# Nanobody mutations at a mixed polar and hydrophobic site on a staphylococcal PTS EIIA domain

A binder at this site had to accommodate an acidic loop, exposed hydrophobic side chains and basic groups on the flanking helices, all close together. The target was a PTS EIIA type-2 domain-containing protein from Staphylococcus, and the binder was a nanobody. All structures and outcomes described here were computed, and none was measured.

Target sequence: MKKIINDYATNKLTLAEVTEELVELLESNGVLKENNTFIKDVHSRSEQGDLEIYPAVYLPHLKQSYINTSQIIVITRSTDIAIQHKQHFELIIFVVVAMDVSEEAQTYIRNFIKSLADEAYIQKLITKGAM

Starting nanobody: QVQLQESGGGLVQPGGSLRLSCIASGRTDDLFSMGWFRQVPGKERTFVSGIILIGGRAYYVNSVKGRFTISRDRAKNTVYLQMNSLKPEDTAVYYCAARGFLDGPLYWGQGTQVTVSS

Modelled complex:
């Protein structure tokens, strides 16, 4: 049984690049159905301005019919990469929610999202992930 | 379900100020963001300003930056829009909106009229 929260380290530098990398992983794992609109939906939400919860810290969160399994995916940067691009992230947290999410999973996800109000916890996630 | 109630609209001269308020009630523990949209007759509602309830980060459409300030009172579940240096083009019905992290559609208030005219 997969845990609701998982860590993922990447060499990608932007939300858009990470989203493209992640969709392939989530499709192969059966978390997302094939022929989904995940990339489009993340892009649309980012244009609304409500994904960047702190500077360079993003919380793309989606509840869609193409999501088979609810998950929280904490994306951290690989170490030792020099950042020279105009747009790069410090932390991305994807929250994908199935339409039939259980009350227990919904409560877990709600409480996790509320914990992100603690800036010390955000710094811990940046340096150490969810583990 | 969430209910939103706006107040603070009215008639003001160009260069004047108004402060809009929006109180949220009901199941507010699922809310991710709150904000303001506005609508001119015959056109679609357009985004004005929002605040992410986690951390309090505010964001604005370019046409109001420097003139409008969004803020909140956590204890009262209330969001404010301080509108300064008002222009005739700011005339609209202003709607409070809220978004939950698990629900896709926005919740809407009933709207409050803001009229900027000499």
């Amino acid at each position: 049984m997969k845990k609701i929260i998982n860590d993922y380290a990447t060499n990608k530098l932007t939300l858009a690049e990470v989203t493209e990398e992640l969709v392939e992983l989530l499709e192969s794992n059966g978390v997302l159905k094939e022929n989904n609109t995940f990339i489009k939906d993340v892009h649309s939400r980012s244009e609304q301005g409500d994904l960047e919860i702190y500077p360079a810290v993003y919380l793309p969160h989606l509840k869609q019919s193409y999501i088979n399994t609810s998950q929280i995916i904490v994306i951290t940067r690989s170490t030792d990469i020099a950042i020279q691009h105009k747009q790069h992230f410090e932390l991305i947290i994807f929250v994908v929610v199935a339409m039939d999410v259980s009350e227990e999973a919904q409560t877990y996800i709600r409480n996790f999202i509320k914990s992100l109000a603690d800036e010390a916890y955000i710094q811990k996630l940046i340096t150490k992930g969810a583990m | 379900q969430v209910q939103l109630q706006e107040s603070g609209g009215g008639l003001v001269q160009p260069g004047g100020s108004l402060r809009l308020s929006c109180i949220a009630s009901g199941r507010t523990d699922d809310l991710f963001s709150m904000g303001w949209f506005r609508q001119v007759p015959g056109k679609e509602r357009t985004f004005v300003s929002g605040i992410i309830l986690i951390g309090g980060r505010a964001y604005y459409v370019n046409s109001v930056k420097g003139r409008f300030t969004i803020s909140r009172d956590r204890a009262k579940n209330t969001v404010y829009l301080q509108m300064n240096s008002l222009k005739p083009e700011d005339t609209a019905v202003y709607y409070c909106a809220a978004r939950g992290f698990l629900d896709g559609p926005l919740y809407w208030g009933q709207g409050t009229q803001v009229t900027v005219s000499s």

Residues were numbered sequentially along each chain, without an antibody numbering scheme. Initially, the binder's Phe32, Ile52, Arg57 and Tyr59 met the target loop from Gly49 to Ile53, while its Asp30, Ile54, Phe101 and Leu102 lay along the target helix from Gln106 to Ala117. Each mutant was made from, and compared with, the best design so far, called the working design.

## Phe32 to Gln

Changing Phe32 to Gln in CDR1 lowered predicted affinity. The ring had rested against target Asp50, Ile53, Leu59 and His61. Glutamine added a hydrogen bond to the Asp50 backbone but left Ile53 and Leu59, suggesting that the bond could not repay the lost hydrophobic contact.

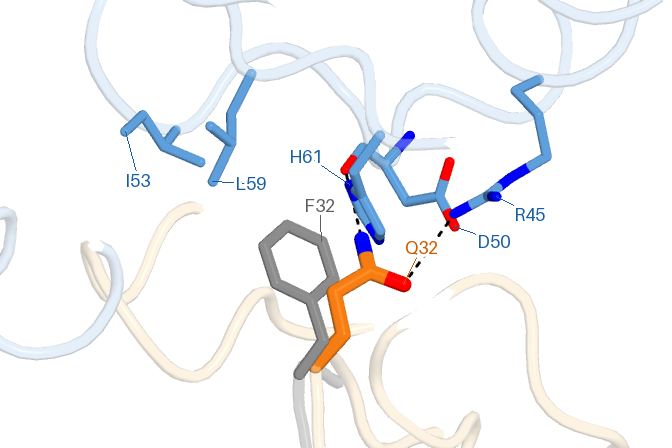
Phe32 to Gln near target Asp50, Ile53, Leu59 and His61, with the old side chain gray, the new one orange and target residues blue. In every panel, a dashed line is a polar contact in that particular model; some don't hold up in repeat predictions, and the text doesn't count them.

## Gly104 to Glu

Gly104 to Glu, in CDR3, left computed binding about the same. Glycine had made no lasting contact, whereas glutamate formed a salt bridge with target Arg45 and a hydrogen bond to the Lys63 backbone. Possibly offsetting this, binder Arg99 lost its salt bridge to target Asp50 and binder Phe101 left target Arg110. The mutation was not kept.

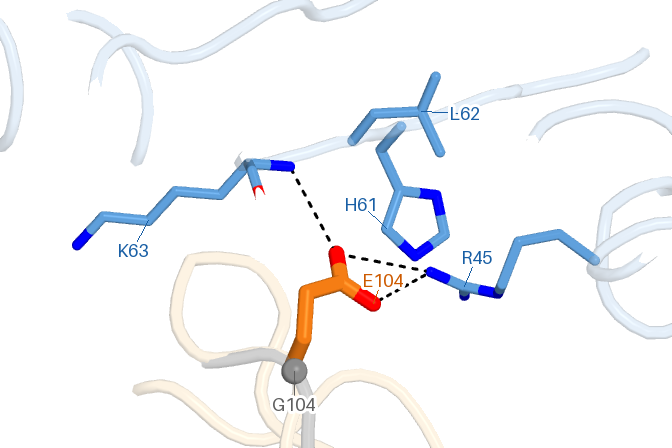
Gly104 to Glu near target Arg45 and Lys63.

## Gly55 to Ser

With Gly55 changed to Ser in CDR2, the mutant ranked higher and became the working design. Glycine had only grazed target Tyr54. Serine lay against both Ile53 and Tyr54 and hydrogen-bonded to the Ile53 backbone, while binder Ile54 shifted from target Ala117 onto Ile53. A small polar side chain apparently suited this stretch of exposed backbone.

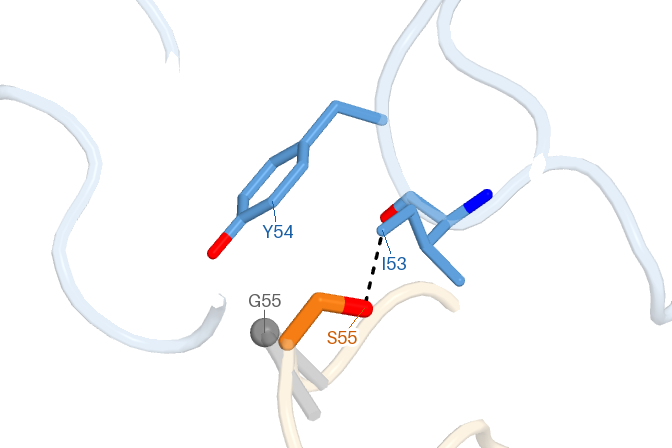
Gly55 to Ser beside target Ile53 and Tyr54.

## Ile54 to Pro

Ile54 to Pro, in CDR2, gave a far poorer predicted binder. Isoleucine had leaned on target Ile53, but proline only brushed Ala117, and binder Tyr59 and Phe101 also lost contacts. Proline restricts the backbone and lacks an amide hydrogen, so it may have distorted the loop as well.

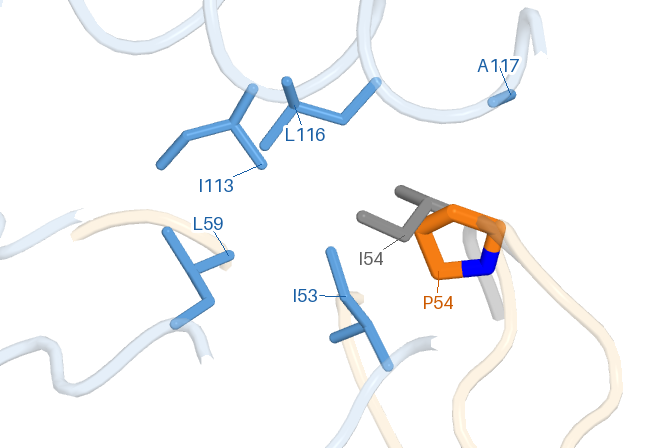
Ile54 to Pro near target Ile53 and Ala117.

## Phe32 to Lys

Computed binding went down when Phe32 was changed to Lys. The ring's contacts with target Ile53 and His61 disappeared, and the new positive charge sat near target Arg45. Lost packing and charge repulsion probably both contributed.

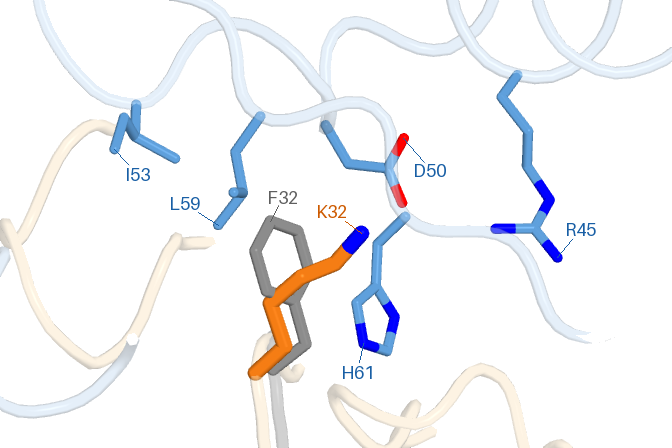
Phe32 to Lys near target Arg45, Ile53 and His61.

## Phe32 to Tyr

Phe32 to Tyr raised predicted affinity, and the mutation joined Ser55 in the working design. Tyrosine retained the packing against target Ile53 and His61 and added a hydrogen bond to the Asp50 backbone. Glutamine had reached the same backbone, so the advantage seemed to lie in making this bond while keeping the aromatic ring.

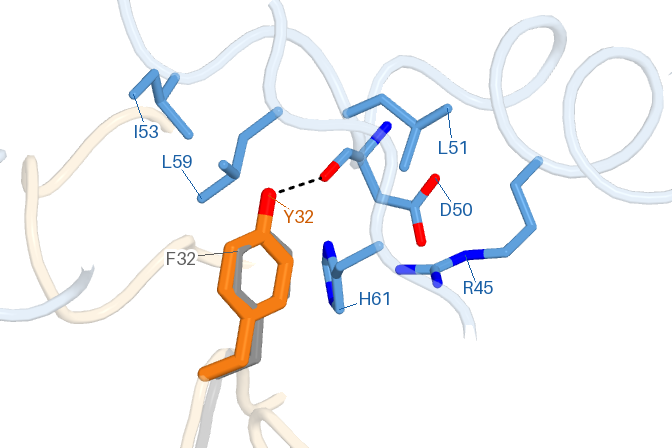
Phe32 to Tyr near target Asp50, Ile53 and His61.

## Gly104 to Glu, with Tyr32 and Ser55

In this background, Gly104 to Glu again ranked about level with the working design. Neither glycine nor glutamate held a stable contact with the target, so the earlier salt bridge to target Arg45 did not recur. Glycine was retained.

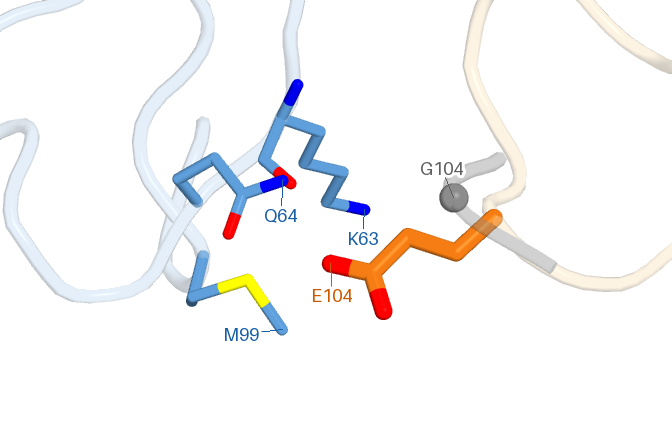
Gly104 to Glu with target Lys63, Gln64 and Met99.

## Ser33 to Thr

Predicted affinity was essentially unchanged by Ser33 to Thr in CDR1. Serine had no persistent contact, and the slightly larger threonine just reached target Asp50. The position appeared peripheral, and serine stayed.

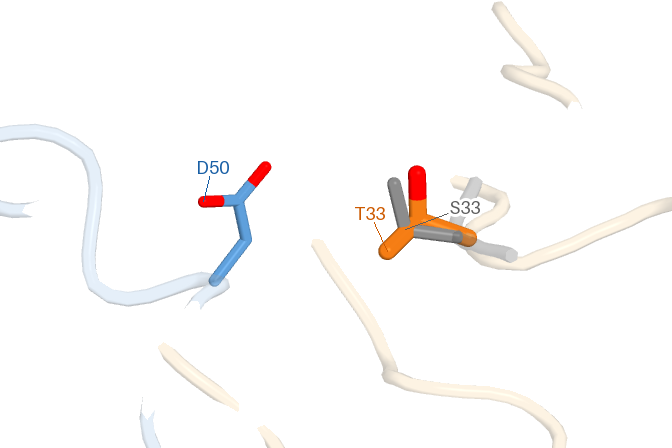
Ser33 to Thr near target Asp50.

## Ile52 to Tyr

The CDR2 mutant Ile52 to Tyr ranked far lower. Isoleucine had fitted against target Asp50 and Ile53, whereas tyrosine lay along Leu51, Glu52 and Ile53. Binder Tyr32 lost its hydrogen bond to the target Asp50 backbone, and both it and binder Ile54 left target Ile53. The bulky ring seemed to displace its neighbors.

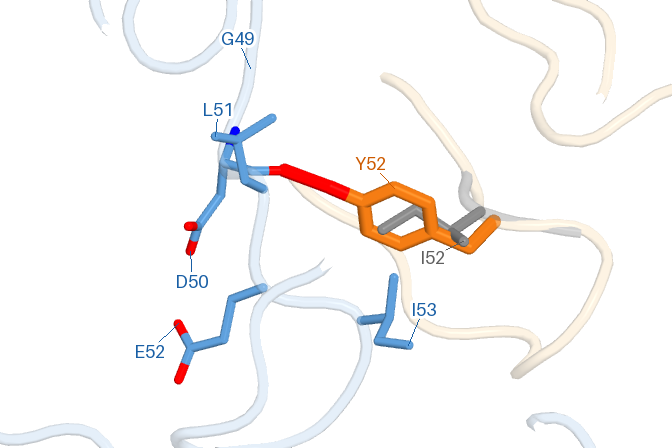
Ile52 to Tyr against the target loop from Gly49 to Ile53.

## Leu102 to Phe

Leu102 to Phe, in CDR3, made little difference to computed binding and was not carried forward. Leucine touched target Val97 and Gln106, and phenylalanine extended this to Ile109 and Arg110. The pocket apparently accepted either hydrophobic residue, but the contacts did not explain why wider coverage brought no gain.

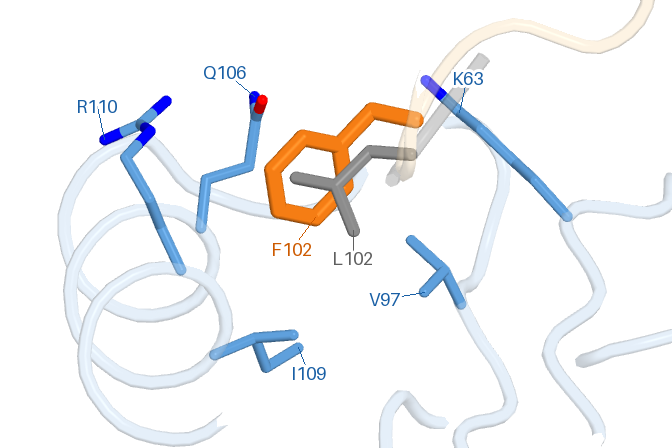
Leu102 to Phe near target Val97, Gln106, Ile109 and Arg110.

## Arg57 to Val

Replacing Arg57 in CDR2 with Val produced a poorer predicted binder. Arginine had stretched along the target from Glu52 to Pro55, forming a salt bridge with Glu52 and a hydrogen bond to its backbone. The short, uncharged valine touched only Ile53, giving up both polar interactions and most of the packing.

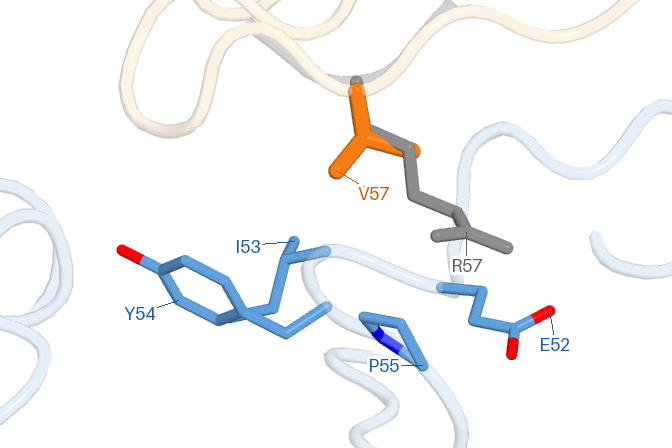
Arg57 to Val beside target Glu52, Ile53, Tyr54 and Pro55.

## Ile54 to Phe

Predicted affinity was lower for Ile54 to Phe. The ring kept isoleucine's contact with target Ile53 and also reached Leu59, Ile113, Leu116 and Ala117. However, binder Tyr32 left target Ile53 and binder Arg57 lost its hydrogen bond to the target Glu52 backbone. Filling this hydrophobic patch may have cost the fit along the loop.

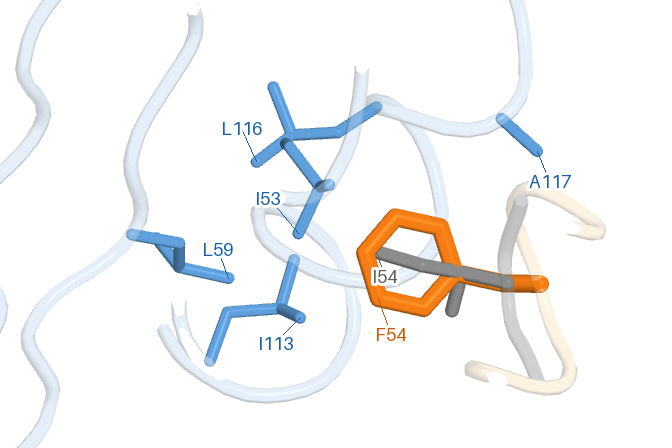
Ile54 to Phe among target Ile53, Leu59, Ile113, Leu116 and Ala117.

## Arg57 to Phe

The Arg57 to Phe mutant ranked worse. Phenylalanine covered the same target stretch, Glu52 to Pro55, but could form neither the salt bridge nor the backbone hydrogen bond. Packing alone therefore seemed insufficient here.

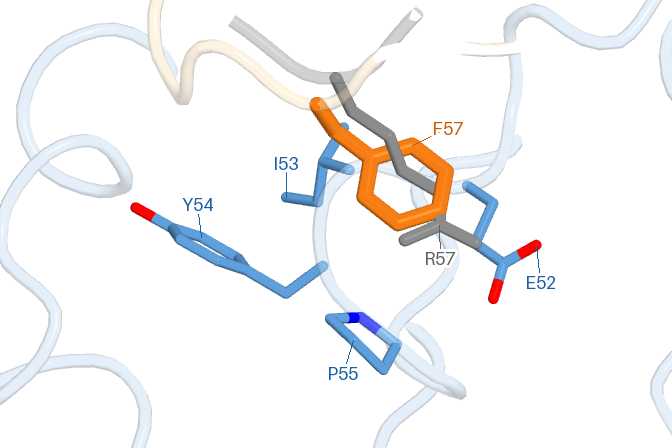
Arg57 to Phe along target Glu52 to Pro55.

## Ile54 to Trp

Ile54 to Trp reduced computed binding. Tryptophan reached beyond target Ile53 to Tyr54, Leu116 and Ala117, but binder Ser55 lost its hydrogen bond to the target Ile53 backbone, and binder Ser55 and Arg57 both left target Tyr54. As with phenylalanine, a large ring apparently gained surface at its neighbors' expense.

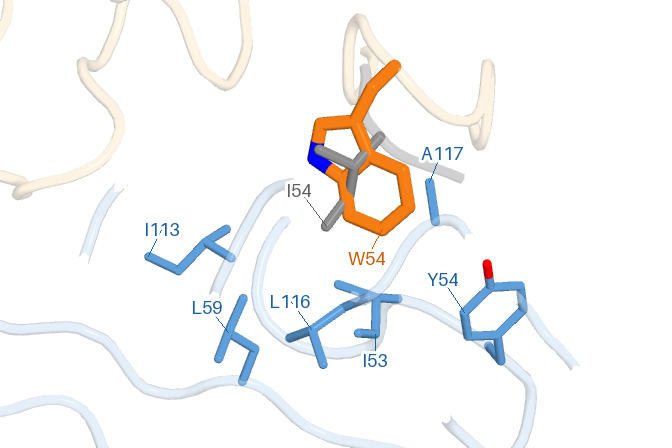
Ile54 to Trp near target Ile53, Tyr54, Leu116 and Ala117.

## Ile52 to Arg

Predicted affinity fell sharply with Ile52 to Arg. Arginine preserved the packing on target Asp50 and Ile53 and added hydrogen bonds to the backbone of Gly49, Asp50 and Glu52. Meanwhile, binder Arg57 lost its packing and backbone hydrogen bond at target Glu52, and binder Ile54 left target Ile53. Together with the tyrosine mutant, this suggested that position 52 had little room for a larger side chain.

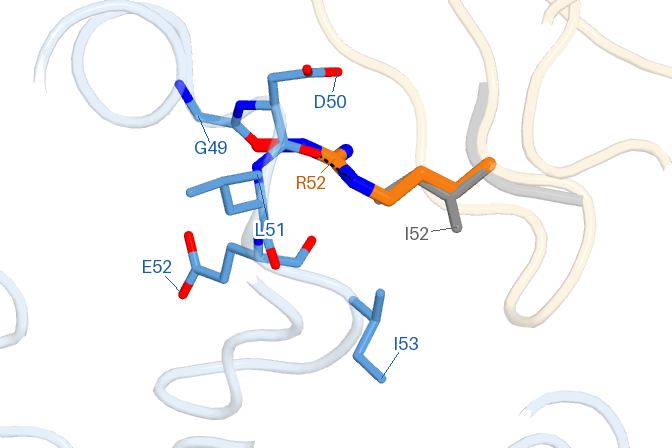
Ile52 to Arg against target Gly49, Asp50, Glu52 and Ile53.

## Arg57 to Tyr

Arg57 to Tyr ranked below the working design. Tyrosine maintained the packing from target Glu52 to Pro55 and hydrogen-bonded to Glu52, but the salt bridge and backbone bond were gone. All three replacements lacked these two interactions, which pointed to the importance of arginine's charged tip.

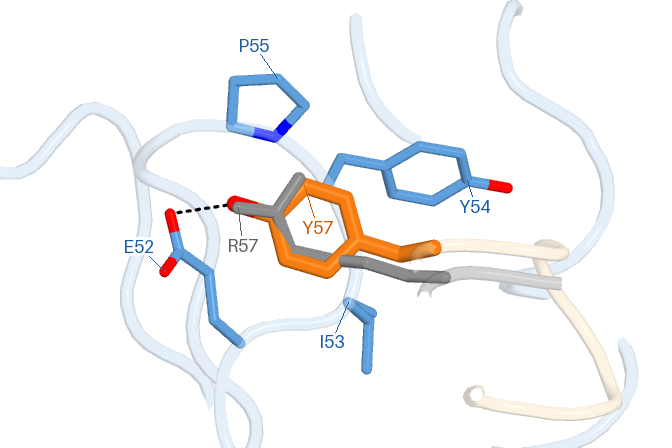
Arg57 to Tyr along target Glu52 to Pro55.

## Tyr32 to Ile

Changing Tyr32 to Ile made a poorer predicted binder. Isoleucine still touched target His61 but lost Ile53 and the hydrogen bond to the Asp50 backbone. Hydrophobicity alone apparently could not replace the reach of the ring and its hydroxyl.

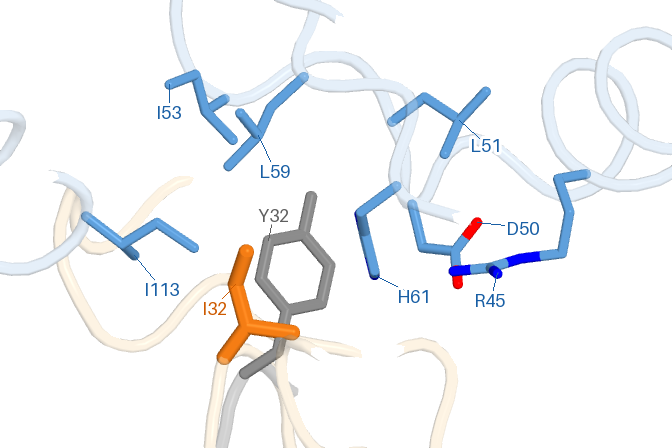
Tyr32 to Ile near target Asp50, Ile53 and His61.

## Arg99 to Trp

Computed binding dropped with Arg99 to Trp in CDR3. Arginine had lain against target Arg45 despite their like charges, whereas tryptophan found no lasting contact. Binder Tyr32 and Ile54 also left target Ile53, which may have outweighed any relief from repulsion.

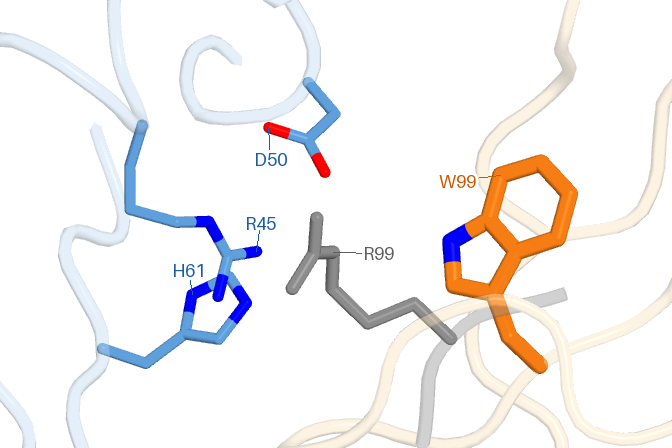
Arg99 to Trp near target Arg45, Asp50 and His61.

## The final design

The best design carried Gly55 to Ser and Phe32 to Tyr. It ranked far better than the starting nanobody, although its interface was predicted with only moderate confidence.

Final nanobody: QVQLQESGGGLVQPGGSLRLSCIASGRTDDLYSMGWFRQVPGKERTFVSGIILISGRAYYVNSVKGRFTISRDRAKNTVYLQMNSLKPEDTAVYYCAARGFLDGPLYWGQGTQVTVSS

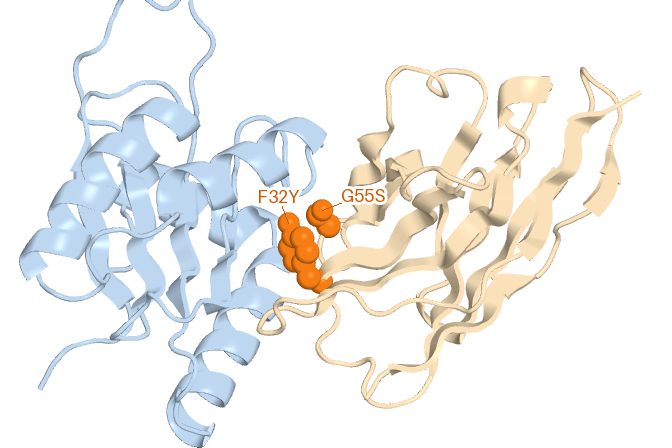
The final complex, with the target pale blue, the binder pale orange and side chains that differ from the start as orange spheres.

## What the predictions favored

The predictions favored a close fit around target Ile53 and hydrogen bonds to the surrounding loop backbone. On the binder, this meant tyrosine at 32 to combine ring packing with a bond to target Asp50, serine at 55 to bond to the target Ile53 backbone, and arginine at 57 to pair with target Glu52. Isoleucine was preferred to every replacement tried at 52 and 54, and arginine to tryptophan at 99. Binder Asp30, Tyr59 and Phe101 contacted the target but were never varied, while positions 33, 102 and 104 tolerated the changes tried without benefit.

The changes to avoid were larger side chains at binder positions 52 and 54, proline at 54, non-aromatic residues at 32 and loss of the charge at 57. Extra contacts generally did not improve predicted affinity when they displaced existing ones along the target loop.